The target is an EthD domain-containing protein from Coleophoma.

Target sequence: MPATVTLIYPLPTDTNAKPFDFTYYAEKHMPMVYEYWSSVGMTGYKVTKLEADSGYSTLCTLEWESAAAFRTAHSNQDVSTKIFGDIPNFSTVSPGIFVVGEVVASK

Starting binder sequence: QESLAEELFRAYYEYSGISEEEARKMFENIKDNEDLLNLLFSLVYAILKKDNEEKAEEFYKKFGKKFQ

All structures here are predicted, and every binding outcome is computed from them rather than measured.

## Trial 1: E22D and N38E

The predicted effect of E22D with N38E on binding is unfavorable. In the starting binder, Glu22 on helix 2 rests against target Thr13, and Asn38 on helix 3 grazes target His74. The substitutions shorten one acidic side chain and introduce another. The variant cannot be placed reliably on the target, so contacts offer no explanation. The starting design remains the baseline, the best design so far.

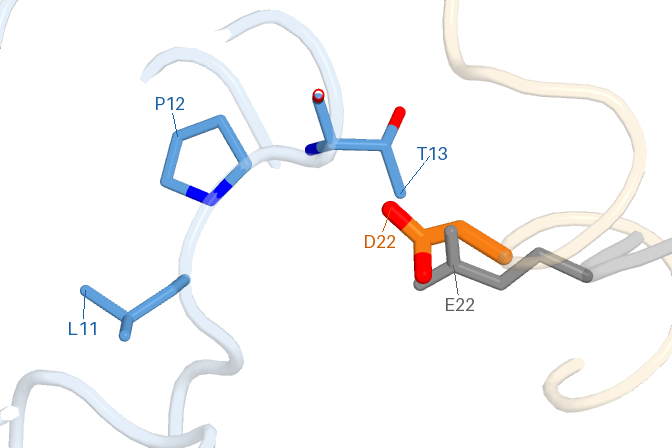
E22D near target Leu11, Pro12 and Thr13, with the variant overlaid on the earlier pose (old side chain gray, new orange, target residues blue). Only one of the repeated predictions is pictured each time, with dashes for its possible hydrogen bonds; the text follows the consensus of the predictions, so the two can differ.

## Trial 2: N38H and L39M

Modelling N38H with L39M suggests far better binding. Where Asn38 only brushed target His74, binder His38 packs against it and hydrogen bonds to target Gln77. Flexible Met39 keeps leucine's contacts with target Phe84, Pro95 and Phe98 and also reaches Ser94. Elsewhere, binder Ser42 gains a hydrogen bond to Gln77, and binder Tyr15 meets target Thr92. Helix 3 probably fits more closely, though neither substitution can be credited alone. Both enter the baseline.

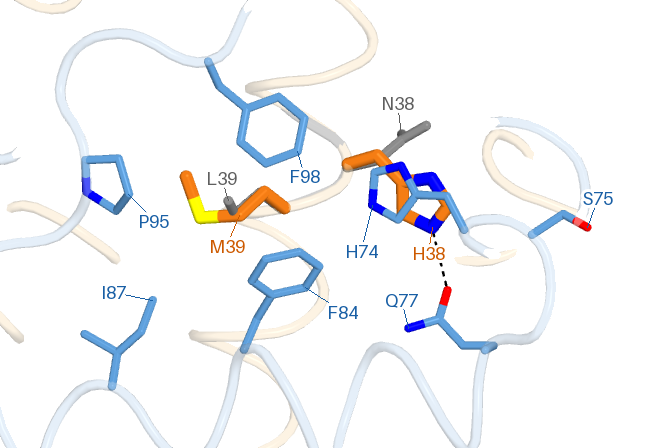
N38H and L39M among target His74, Gln77, Phe84, Pro95 and Phe98.

## Trial 3: L43M and K66Y

Predicted affinity following L43M and K66Y turns out much lower. Binder Leu43, on helix 3, lies against target Pro88, whereas methionine contacts Phe84 and Ile87 instead. Binder Tyr15 also loses target Pro88, Ser91 and Thr92. Position 66, on helix 4, has no lasting contact with either side chain, which makes L43M the likelier cause.

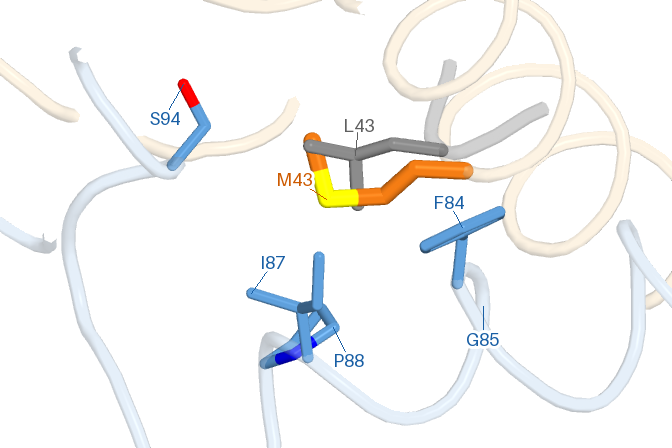
L43M beside target Phe84, Ile87 and Pro88.

## Trial 4: Y12K and L43M

Y12K with L43M yields a binder expected to grip the target less firmly than the baseline. On helix 1, Tyr12 packs against target Ser94 and hydrogen bonds to its backbone. Lysine still bonds to Ser94 but lacks the packing. Binder Met43 again leaves target Pro88, now for Phe84, Ile87 and Ser94. Either change could be responsible.

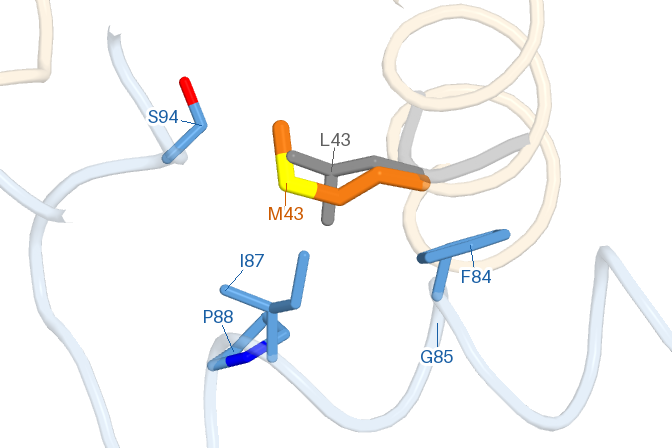
L43M with target Phe84, Ile87, Pro88 and Ser94.

## Trial 5: N29R and S42H

With N29R and S42H, the modelled complex weakens. Binder Arg29, in a loop, merely skims target Gly96. On helix 3, Ser42 fits against target Ser80 and Phe84 while hydrogen bonding to Gln77. Histidine adds packing and a bond to target Thr81, but Gln77 loses its hydrogen bonds to binder positions 38 and 42 and its contact with binder Phe41. The ring may crowd a site suited to serine.

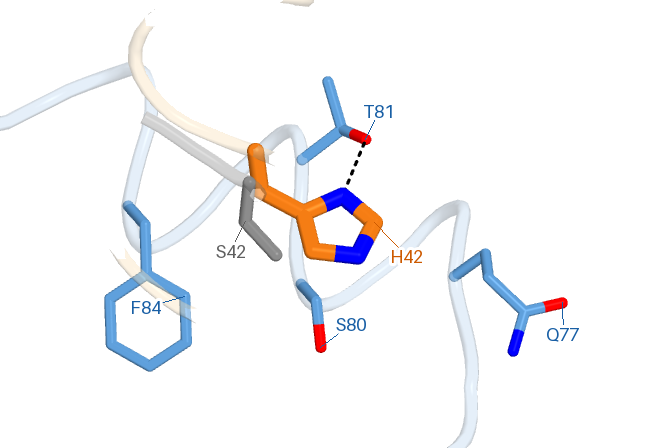
S42H among target Gln77, Ser80, Thr81 and Phe84.

## Trial 6: N29R and L43M

The computed effect of N29R with L43M is strongly unfavorable. Binder Arg29 reaches target Ile97, while Met43 trades target Pro88 for Phe84, Ile87 and Pro95. The whole binder shifts, moving its Tyr12 hydrogen bond from the backbone of target Ser94 to that of Pro95. New contacts evidently need not mean a better fit.

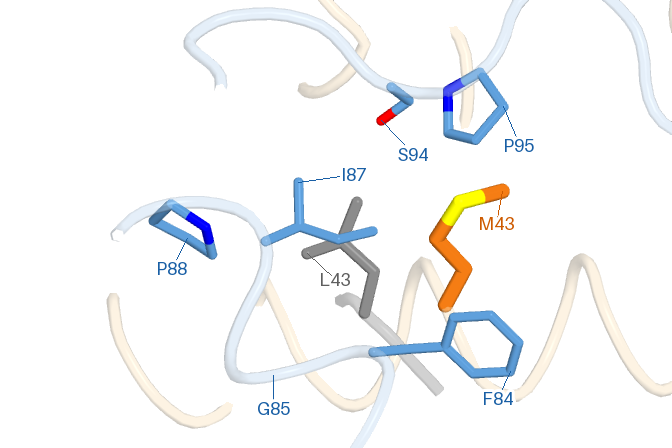
L43M near target Phe84, Ile87, Pro88 and Pro95.

## Trial 7: N29R and E53K

Modelling N29R with E53K suggests essentially unchanged binding, and the baseline stays. Neither the binder's loop position 29 nor position 53 on helix 4 holds a consistent target contact, before or after. Added positive charge seems tolerated here, which points toward S42H and L43M as the causes in the two preceding trials.

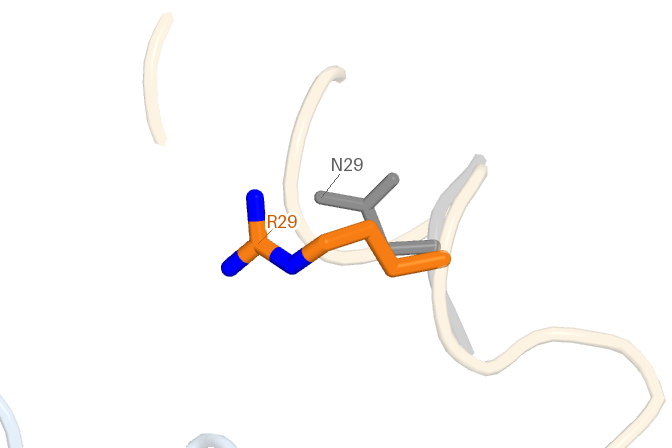
N29R, with no target residue near enough to draw.

## Trial 8: L40K and F41L

After L40K and F41L, predicted affinity is lower. On helix 3, Leu40 scarcely reaches target Ser94, while lysine hydrogen bonds to it and to the Pro95 backbone. However, binder Tyr12 loses its hold on Ser94, and Leu41 fails to maintain phenylalanine's packing against target Gln77. Lysine may be competing with Tyr12 for the same loop.

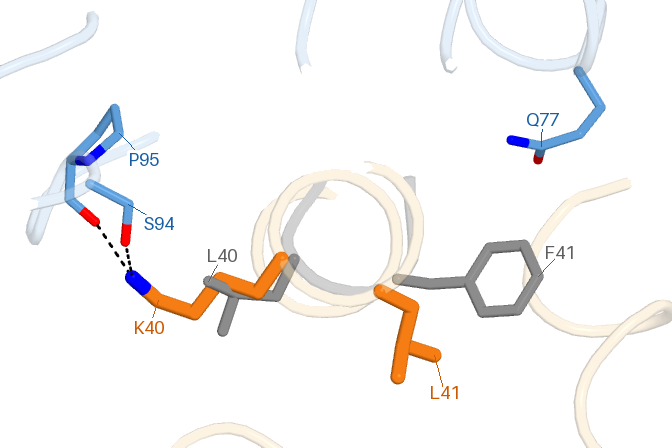
L40K and F41L with target Gln77, Ser94 and Pro95.

## Trial 9: L40H and S42V

L40H with S42V gives a binder predicted to hold the target much less firmly. Binder His40 bonds to and packs against target Ser94, and Tyr12 again loses its packing there. Binder Val42 touches target Thr81 and Phe84 but has no hydroxyl to offer Gln77. Both crowding at Ser94 and the missing hydrogen bond are plausible costs.

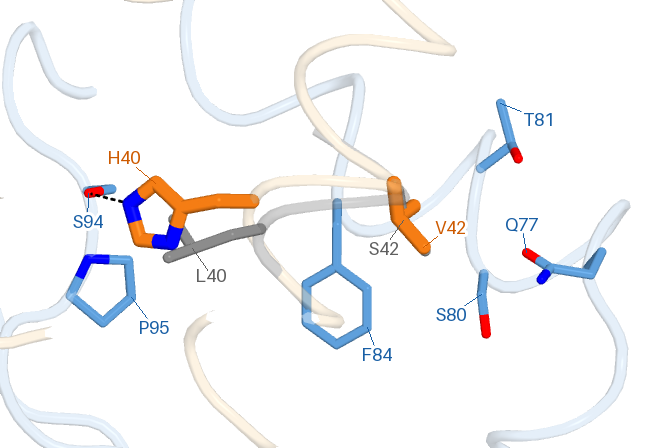
L40H and S42V near target Gln77, Thr81, Phe84 and Ser94.

## Trial 10: Y15N and N29R

Owing to Y15N and N29R, the predicted complex weakens greatly. Binder Tyr15, on helix 1, lies against target Pro88 and Thr92 and hydrogen bonds to the Ser91 backbone. The variant has no dependable placement, so its contacts are unknown. Since N29R appeared harmless in trial 7, exchanging a large aromatic ring for a short amide is the likelier problem.

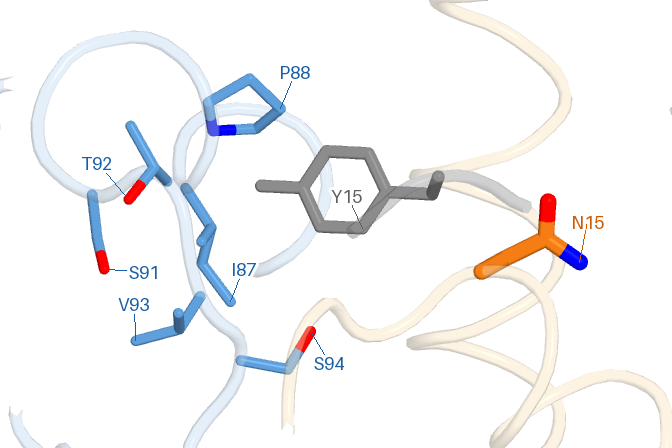
Y15N beside target Pro88, Ser91 and Thr92.

## Trial 11: L36A and F41Q

The predicted effect of L36A with F41Q, both on helix 3, is roughly neutral, and neither is kept. Ala36 touches target Phe98 as leucine did, whereas Gln41 gives up the contact with target Gln77. Binder Asp35 gains target Val100, and binder Tyr15 loses Pro88, Ser91 and Thr92. Unless gains mask the losses, the contacts of Phe41 and Tyr15 appear dispensable.

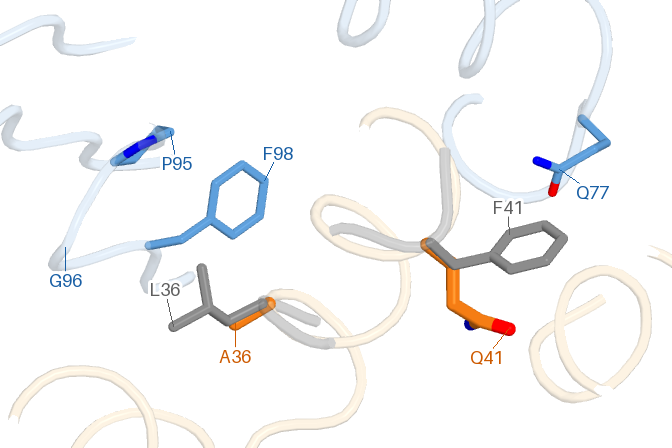
L36A and F41Q with target Gln77, Gly96 and Phe98.

## Trial 12: Y15F and F41Q

Calculations on Y15F with F41Q suggest poorer binding. Binder Phe15 keeps target Pro88 but loses Thr92 and, lacking a hydroxyl, the bond to Ser91. Gln41 again stays off the target. The hydrogen bonds from binder Tyr12 to target Ser94 and from binder Ser42 to target Gln77 also disappear. Given trial 11, this wider loosening may matter more than the Ser91 bond itself.

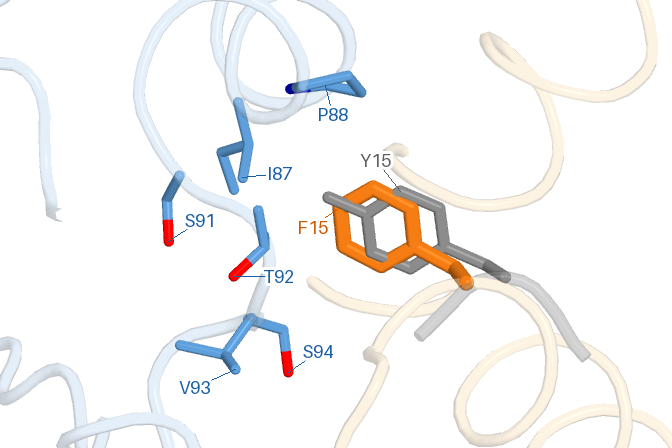
Y15F near target Pro88, Ser91, Thr92 and Ser94.

## Trial 13: Y13R and S42L

Computed affinity following Y13R and S42L comes out lower. Position 13, on binder helix 1, has no persistent contact either way. Binder Leu42 packs against target Ser80, Thr81 and Phe84 but cannot hydrogen bond to Gln77, and binder Tyr12 loses target Ser94. As with histidine and valine, extra bulk seems a poor exchange for serine's bond.

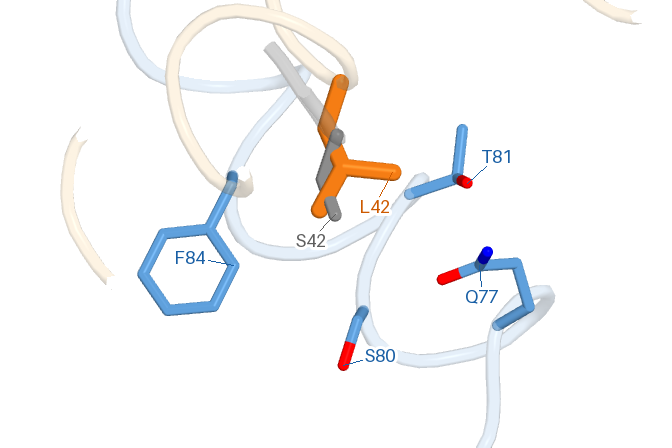
S42L among target Gln77, Ser80, Thr81 and Phe84.

## Trial 14: L43I and A46W

L43I with A46W yields a binder with a far weaker predicted grip. Ile43 retains target Pro88 and adds Ile87. Further along helix 3, Ala46 sits against target Gly85, where the absence of a side chain lets helices approach closely. Tryptophan adds contacts with target Thr81 and Lys82, including a bond to the Thr81 backbone, but binder Tyr12 and Tyr15 lose Ser94 and Pro88, respectively. Its bulk may disturb the binder's seating, although isoleucine could contribute.

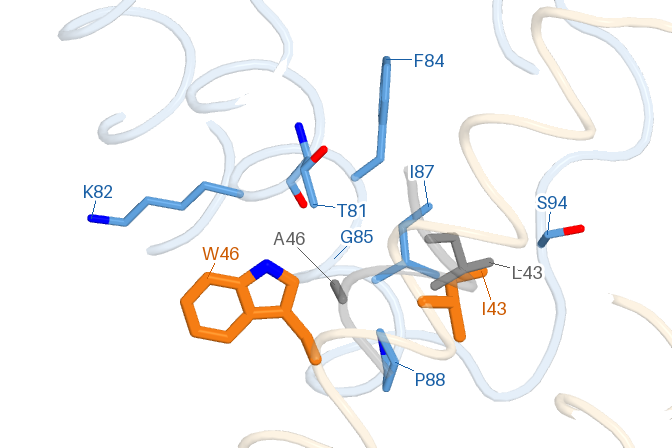
L43I and A46W with target Thr81, Lys82, Gly85, Ile87 and Pro88.

## Trial 15: E22D and L36K

With E22D and L36K, the modelled complex strengthens, and both join the baseline. Binder Glu22 already touches and hydrogen bonds to target Thr13. The shorter aspartate also bonds to the Thr13 backbone and packs against Pro12. Binder Lys36 preserves the packing against target Phe98 and adds a bond to the Gly96 backbone, as suits a long hydrocarbon chain ending in an amine.

Binder Met26 now meets target Val93 and Ser94, while binder Tyr12 moves to the Thr92 backbone and Tyr15 leaves Pro88. E22D fared poorly in trial 1, so its partner or background presumably matters, and neither substitution is isolated here.

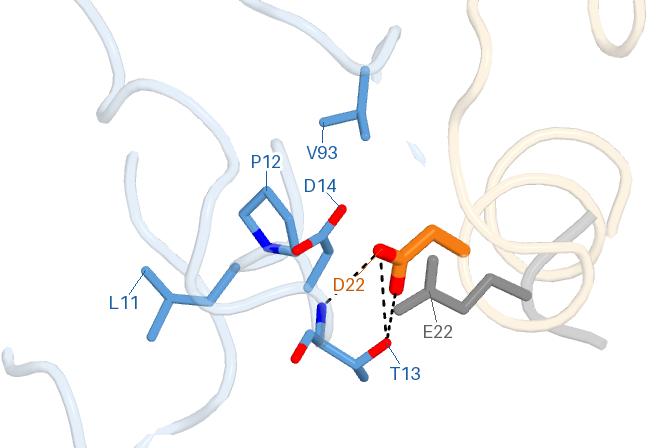
E22D near target Pro12, Thr13 and Val93, with the preceding binder overlaid on the variant's pose.

## Trial 16: N29R and S42H

On the updated baseline, the predicted effect of N29R with S42H is strongly unfavorable. No trustworthy arrangement of the complex emerges, so new contacts cannot be read. The result agrees in direction with trial 5, and fits a need for compact Ser42 against target Gln77, Ser80 and Phe84.

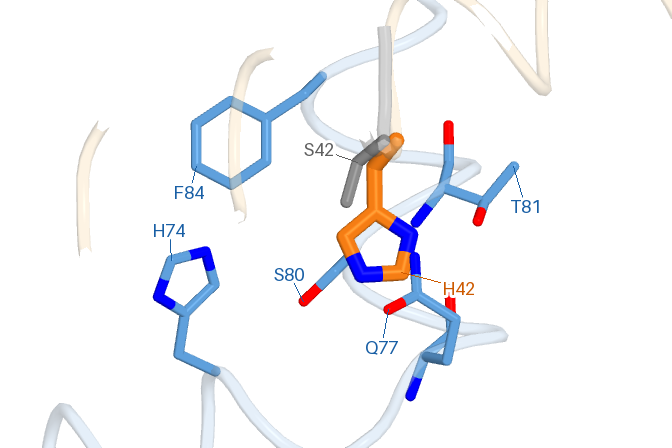
S42H near target Gln77, Ser80 and Phe84, with the variant overlaid on the earlier pose.

## Trial 17: K25E and L43M

Modelling K25E with L43M suggests much poorer binding. Binder Lys25, on helix 2, lightly touches target Pro10, Leu11, Thr13 and Gly96, and Leu43 rests on target Pro88. The variant's position is too uncertain to interpret. Reversing the charge may hurt, but every pairing with L43M has fallen below its baseline.

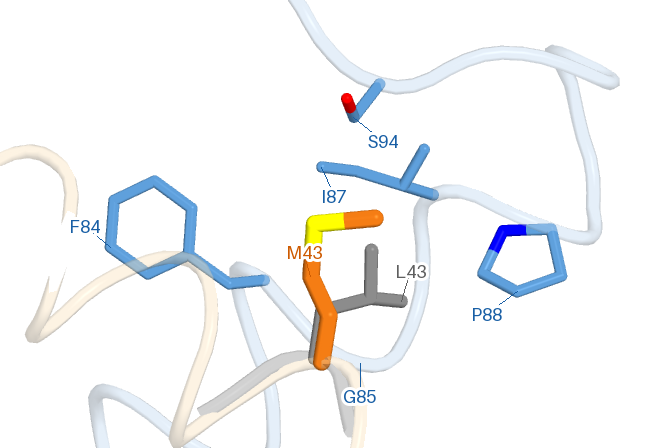
L43M alongside target Phe84, Ile87 and Pro88.

## What this target wants from a binder

The best design is that of trial 15. It carries E22D, L36K, N38H and L39M, has a confidently modelled interface, and is predicted to bind far better than the start.

Final binder sequence: QESLAEELFRAYYEYSGISEEDARKMFENIKDNEDKLHMLFSLVYAILKKDNEEKAEEFYKKFGKKFQ

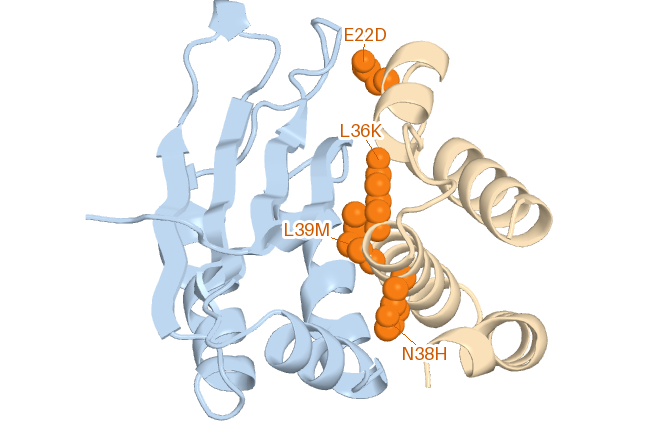
The final complex, with the target pale blue, the binder pale orange and side chains that differ from the start as orange spheres.

The predictions favor an interface built around binder helix 3. Its hydrophobic center places flexible Met39 against target Phe84, Pro95 and Phe98, Leu43 against Pro88, and small Ala46 against Gly85. Beside these, they favor polar side chains that hydrogen bond to target Gln77: binder His38, which also packs against His74, and compact Ser42. Binder Asp35 forms a salt bridge with target Arg71, though no trial varies it.

At the edges, the predictions favor side chains that both pack and bond to target backbone, as binder Asp22 does at Pro12 and Thr13, and binder Lys36 at Phe98 and Gly96. Tyrosine remains the safer choice at binder positions 12 and 15, although Tyr15 has no steady contact in the final complex.

They argue against methionine at binder position 43, larger residues at 42, tryptophan at 46, and lysine or histidine at 40, several of which add local contacts while others are lost. Because every substitution comes paired with another, these preferences for individual positions remain inferences.